Variants of a minibinder against a uracil-DNA glycosylase superfamily protein

Our target is a uracil-DNA glycosylase superfamily protein from Pseudomonadota.

Target sequence: MQAGPTARLLIVGQAPSARVHASGVPWDDASGRRLRDWLALDAARFYDPGAVAIVPMGYCYPGRGGGGDLPPRRECAELWLPALLARLPAVELTLLIGGYAQRHFLGTARKAGLTETVAAFAEYAPGYLPLPHPSPRNTAWLQRNRWFEDRLLPHVRRRVQATLGAPSGVAP

Starting binder: MSDFTVKVFRRFADSVKDPEQRRLAQNMVRRLEFMPKGSVMFLGMMMGLFEKFMESEEFRDFLRENVSKRDVRRIKRFLFGGQ

Predicted starting complex, target first:
Amino acid sequence: MQAGPTARLLIVGQAPSARVHASGVPWDDASGRRLRDWLALDAARFYDPGAVAIVPMGYCYPGRGGGGDLPPRRECAELWLPALLARLPAVELTLLIGGYAQRHFLGTARKAGLTETVAAFAEYAPGYLPLPHPSPRNTAWLQRNRWFEDRLLPHVRRRVQATLGAPSGVAP
Amino acid sequence: MSDFTVKVFRRFADSVKDPEQRRLAQNMVRRLEFMPKGSVMFLGMMMGLFEKFMESEEFRDFLRENVSKRDVRRIKRFLFGGQ
């Protein structure tokens, strides 16, 4: 987990892979490399807690008891995550990576499935942006849904750039 | 009750005297206003925001001056009364 009080971008996603869990570095795997590419962020910017907050759904996602691998719990989603988010007052854009994050933040405002929810991204502006999971296992989905890379990713990059490049609303 | 509570938060945030603190308070309220009300996160976000704002003497003063004691009790019961 990564969270500084000045972060303007929040990334919420599924529990990390076993590799990321072992290293303790969020998104330190192939999925993370693809995600950083999607956002057009290098590692220095992506891992800057003053700019980017990273909250894995691992605190709200399956695992063994007493650890970050716990199954999703109502108390976690209803209590722990919101309490953390209240300590991040500067967040202007929240990226919802995958179905679990989208279920918790969007609830019944989701569409029939993940593809439809991602395609309806404009309905969740300005605060939220649903994305598919960047896992290499999801490459077939990316191939079937070329509109994501051709049309949505340029929009995502603009939103991320505007969010991270906009100091307190003061323009030069 | 939820609409009323969000309106109280909005009125407070817009009244914050310090411009930077006002911007941050307004941003937190904006996140809540745009959140789908059917999400499991919505009530929790309201609870977290209430607790955060209660850390401020300015918010406590705002409630005393602008919201009836009965309505403050109703807000607290709505947010926290389910135990």

Every structure and binding outcome here is computed rather than measured.

The first trial is Val40Pro, in a binder loop where valine rests against the target's His104. The model predicts greatly improved binding, making this the running best. Proline keeps that contact and adds the target's Ala77 and Gly107, while the binder's Gly38 and Ser39 gain hydrogen bonds. Its ring probably holds the loop in a suitable shape.

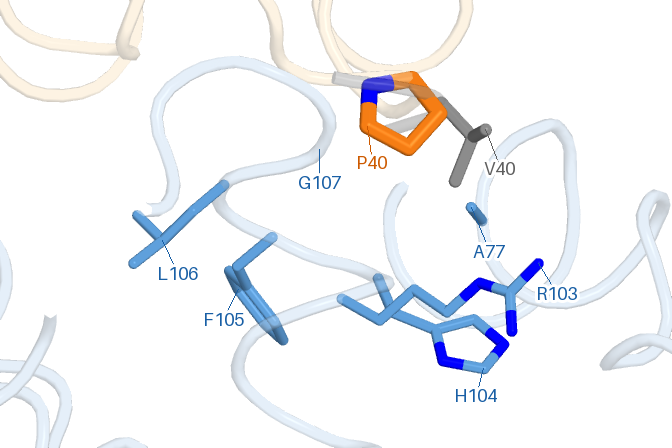
Val40Pro near Ala77, His104 and Gly107, with the old side chain gray, the new one orange and target residues blue. Here and below, any dashes link polar atoms that lie close in one sampled model; the text counts only contacts that most of the models share.

Next come Met28Leu, Gly38Asp and Leu49Ile. Met28, in helix 2, touches the target's Ala86 and Pro89, Gly38 shares a backbone hydrogen bond with target Thr108, and Leu49, in helix 3, has no steady partner. The variant shows essentially unchanged predicted binding and is set aside. Leu28 keeps the same partners, Asp38 bonds to Thr108's backbone and side chain, and Ile49 grazes Ala86. Extra contacts need not bring a gain.

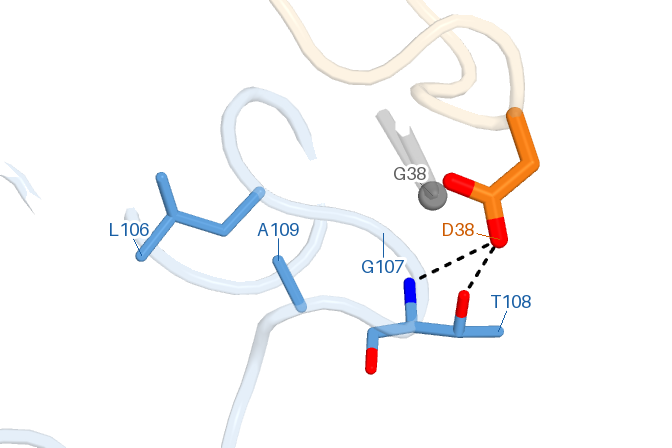
Gly38Asp beside the target's Gly107 and Thr108.

Arg31Gln replaces a helix 2 arginine that hydrogen-bonds to the target backbone at Leu85 and Leu88. With it, the binder is predicted to bind less tightly. Glutamine meets the target's Val91, Glu92 and Tyr128 but loses those bonds, presumably lacking arginine's reach toward the backbone carbonyls.

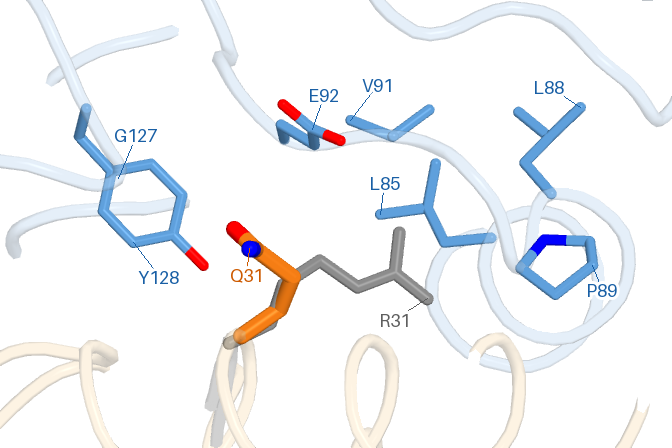
Arg31Gln among the target's Leu85, Leu88, Val91 and Glu92.

Now take Asn27Phe, Met28Arg and Arg31Tyr, all in helix 2. Asn27 bonds to the target backbone at Pro89 and Val91, alongside the Met28 and Arg31 contacts we have seen. Against the running best, this variant ranks far lower for predicted binding. No reliable structure emerges, but losing both polar anchors is a plausible cause.

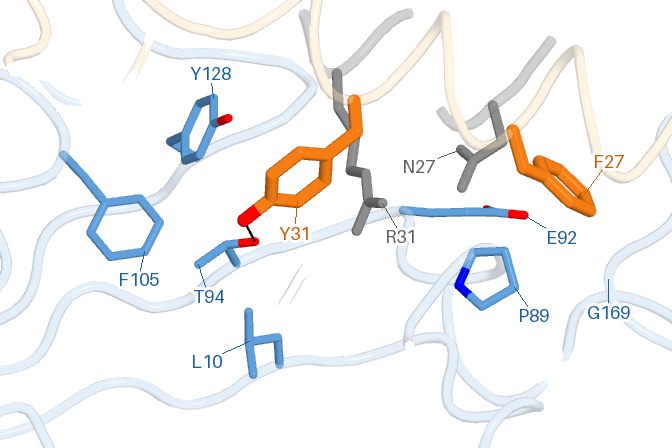
Arg31Tyr and Asn27Phe with the target's Pro89, Glu92 and Tyr128.

Leu24Glu and Pro36Ala change a helix 2 leucine lying on the target's Pro89 and Ala90, and a loop proline touching its Leu106 and Tyr128. For predicted binding, the pair is highly detrimental. The binder's placement becomes uncertain. Charge on a nonpolar patch, a looser loop, or both could be responsible.

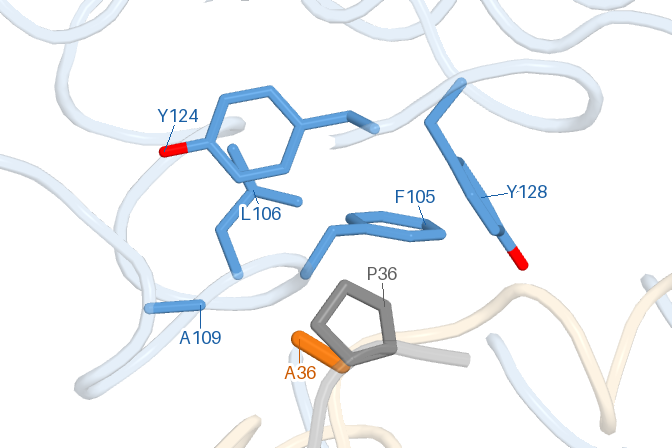
Pro36Ala near the target's Leu106 and Tyr128.

Ser39Ala alters a loop serine that hydrogen-bonds to the backbone of target Phe105. Under this mutation, modelled binding is worse. Alanine touches the target's Phe105 and Leu106, but that apparently cannot replace the hydroxyl's bond.

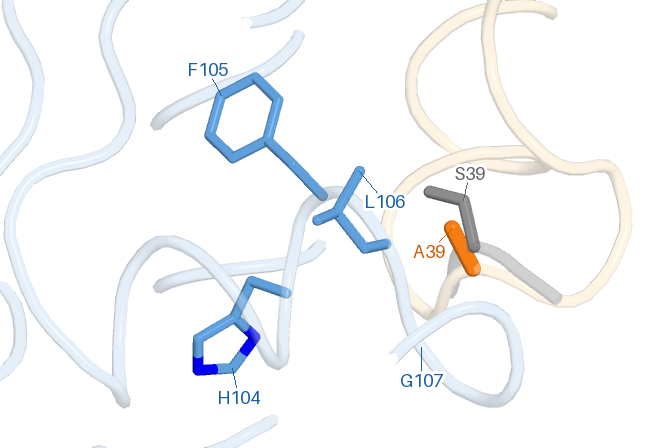
Ser39Ala beside the target's Phe105 and Leu106.

We turn to Gly38Asp, Met45Phe and Leu49Ile. Met45, in helix 3, sits on the target's Pro82 and Leu85, Gly38 bonds to its Thr108, and Leu49 lacks a steady contact. The model reports improved binding, and all three mutations enter the running best. Phe45 covers the target's Leu85 and Ala86, while Asp38 and Ile49 behave as before. The aromatic ring may suit this nonpolar helix face, though this trial does not isolate it.

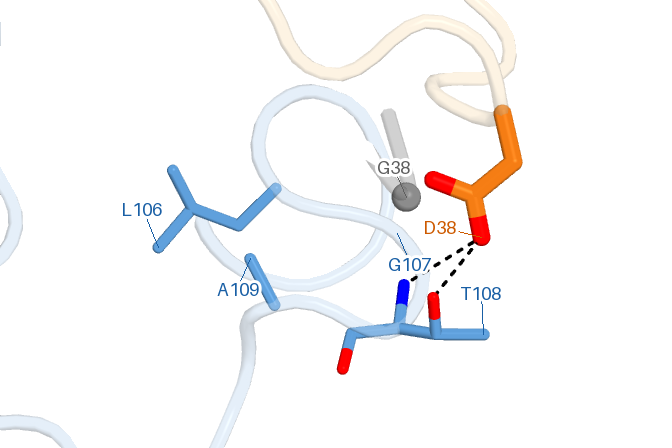
Gly38Asp with target residues Leu106 through Ala109.

Phe34Tyr comes paired with Pro36Leu. Phe34, ending helix 2, lies along target residues Tyr124 through Tyr128, and Pro36 touches target Leu106. The variant shows sharply reduced predicted binding. On the target, Tyr34 retains only Pro126, and Leu36 meets Ala109. The added hydroxyl or the lost proline may disturb the fit.

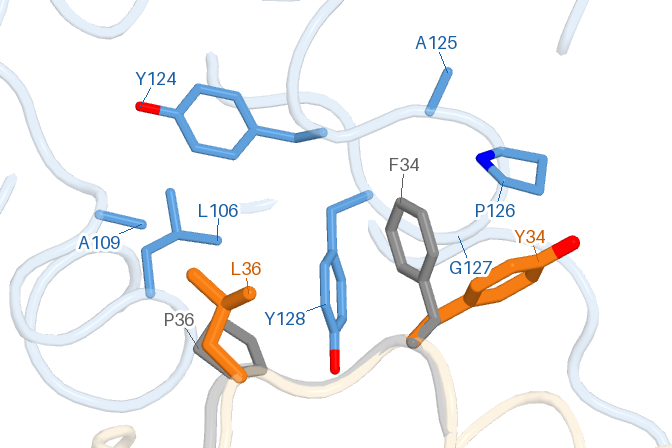
Phe34Tyr and Pro36Leu near the target's Leu106, Ala109 and Pro126.

Phe45Val changes the residue covering the target's Leu85 and Ala86. With valine, the binder is expected to bind far less tightly. Val45 reaches only target Pro82, and the binder's Phe34 loses contacts too. A short, branched side chain probably cannot fill this space.

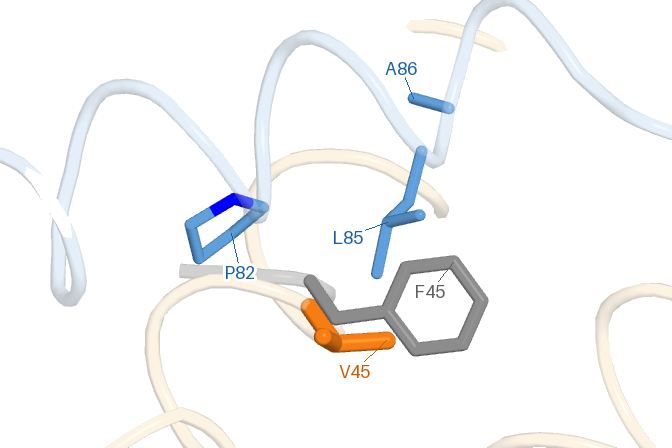
Phe45Val against the target's Pro82, Leu85 and Ala86.

Phe34Asn replaces the ring lying along the target's Tyr124 through Tyr128. It ranks below the running best for predicted binding. Asparagine touches only Pro126 there, suggesting that this stretch prefers a broad nonpolar partner.

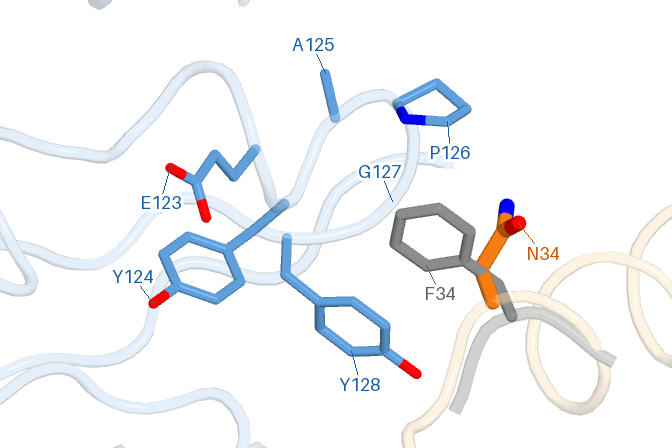
Phe34Asn beside target residues Tyr124 through Tyr128.

Now Phe34Asn is joined by Asp38Gly and Gly44Leu. Phe34 spans that same stretch, Asp38 bonds to target Thr108, and Gly44, in helix 3, skims the target's Pro82 and Ala83. The combination is strongly detrimental to computed binding. The binder shifts, with Asn34 on Pro126, Gly38 only brushing the Thr108 loop, and Leu44 against Pro82. Since glycine at 38 was tolerated earlier, crowding by Leu44 may add to the cost of Asn34.

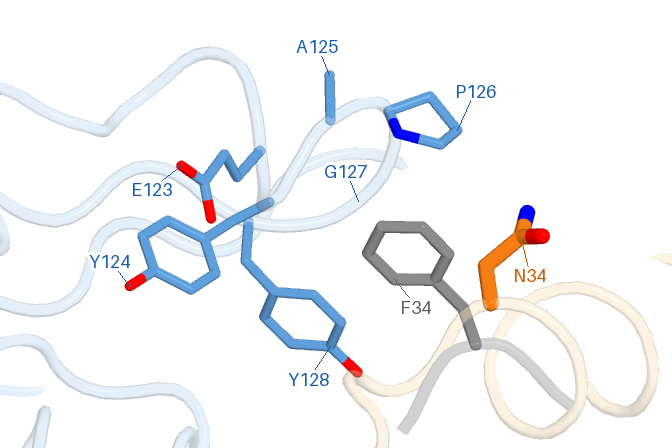
Phe34Asn with the target's Tyr124, Pro126 and Tyr128.

Consider Met28Leu with Lys52Val. Met28 touches the target's Ala86 and Pro89, while Lys52, in helix 3, scarcely reaches Ala86. Under these mutations, predicted binding is better, and both join the running best. Leu28 keeps methionine's partners, and Val52 settles against the target's Ala86 and Arg87. That added packing may explain the gain, although neither mutation is tested alone.

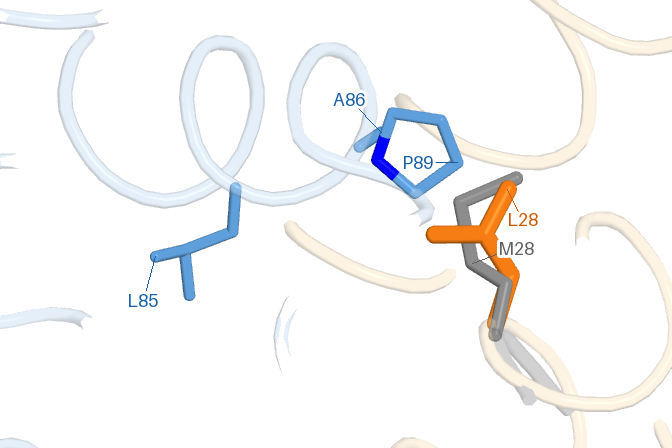
Met28Leu near the target's Ala86 and Pro89.

Glu55Asp shortens a helix 3 side chain that forms a salt bridge with target Arg87. The model predicts essentially unaltered binding, so we keep glutamate. Aspartate makes the same bridge, suggesting that either length serves.

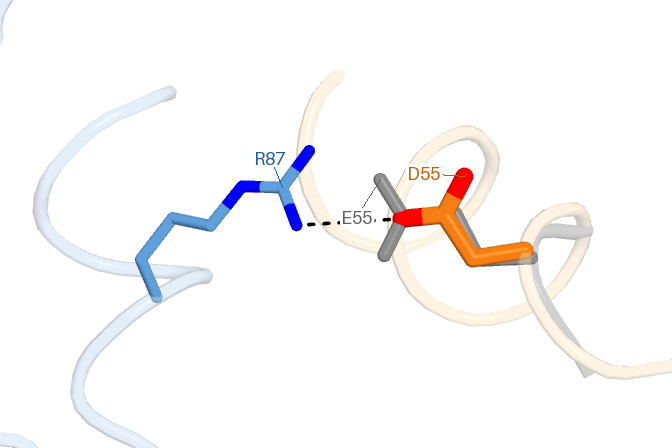
Glu55Asp beside the target's Arg87.

Next are Arg23Gly, Asn27Asp and Val52Leu. Arg23, in helix 2, has no stable contact, Asn27 bonds to the target backbone at Pro89 and Val91, and Val52 touches its Ala86 and Arg87. The variant shows much weaker predicted binding, with no dependable structure to explain it. Glycine could loosen the helix, aspartate lacks asparagine's hydrogen-bond donor, and leucine might crowd its neighbours.

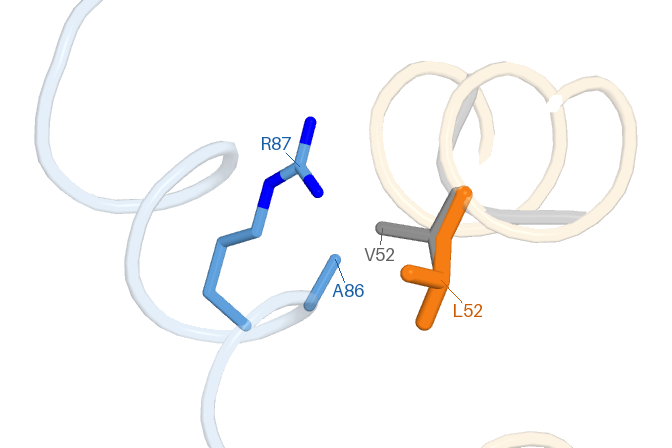
Val52Leu overlaid on the earlier design's pose, near the target's Ala86 and Arg87.

Leu28Tyr, Phe34Met and Glu55Tyr change the residues facing, respectively, the target's Ala86 and Pro89, its Tyr124 stretch, and its Arg87. With these, the binder is predicted to bind much less tightly. The model cannot place it with confidence, so bulk at 28, the missing ring and the missing charge all remain possible causes.

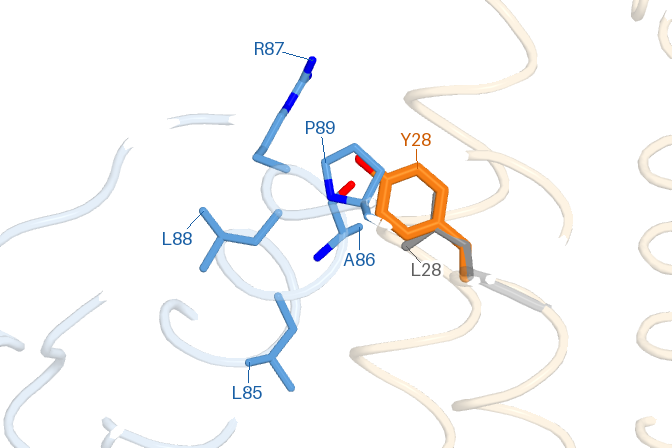
Leu28Tyr overlaid on the earlier design's pose, near the target's Ala86 and Pro89.

The best design overall carries Met28Leu, Gly38Asp, Val40Pro, Met45Phe, Leu49Ile and Lys52Val, and ranks far above the start for predicted binding.

Its sequence: MSDFTVKVFRRFADSVKDPEQRRLAQNLVRRLEFMPKDSPMFLGFMMGIFEVFMESEEFRDFLRENVSKRDVRRIKRFLFGGQ

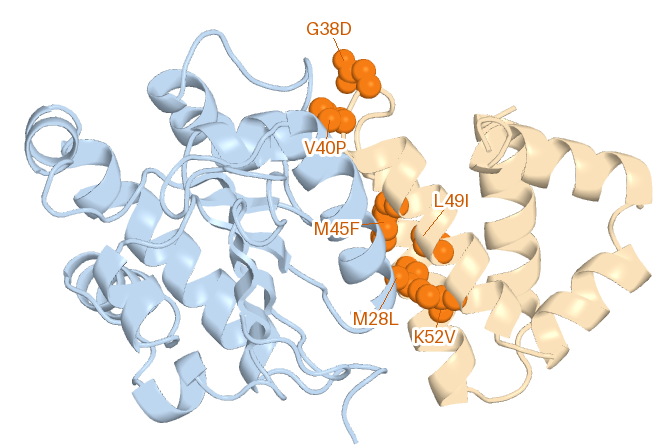
The whole final complex, with the target pale blue, the binder pale orange and side chains that differ from the start as orange spheres.

So what does this target want? In the binder's helix 2, the predictions favor hydrogen-bond donors for the target backbone, Arg31 and probably Asn27, with nonpolar residues at 24 and 28 and phenylalanine at 34. In the loop they favor proline at 40, serine at 39 and probably proline at 36, while accepting aspartate or glycine at 38. In helix 3, the preferred design has a large hydrophobic residue at 45, valine at 52 and an acid at 55, alongside Met41, which is well packed but never varied.

The predictions argue against shortening Arg31, removing Ser39's hydroxyl, or trading the rings at 34 and 45 for small side chains. More tentatively, since these changes come only in combination, they disfavor charge at 24, 27 or 28, and added bulk at 28 or 44.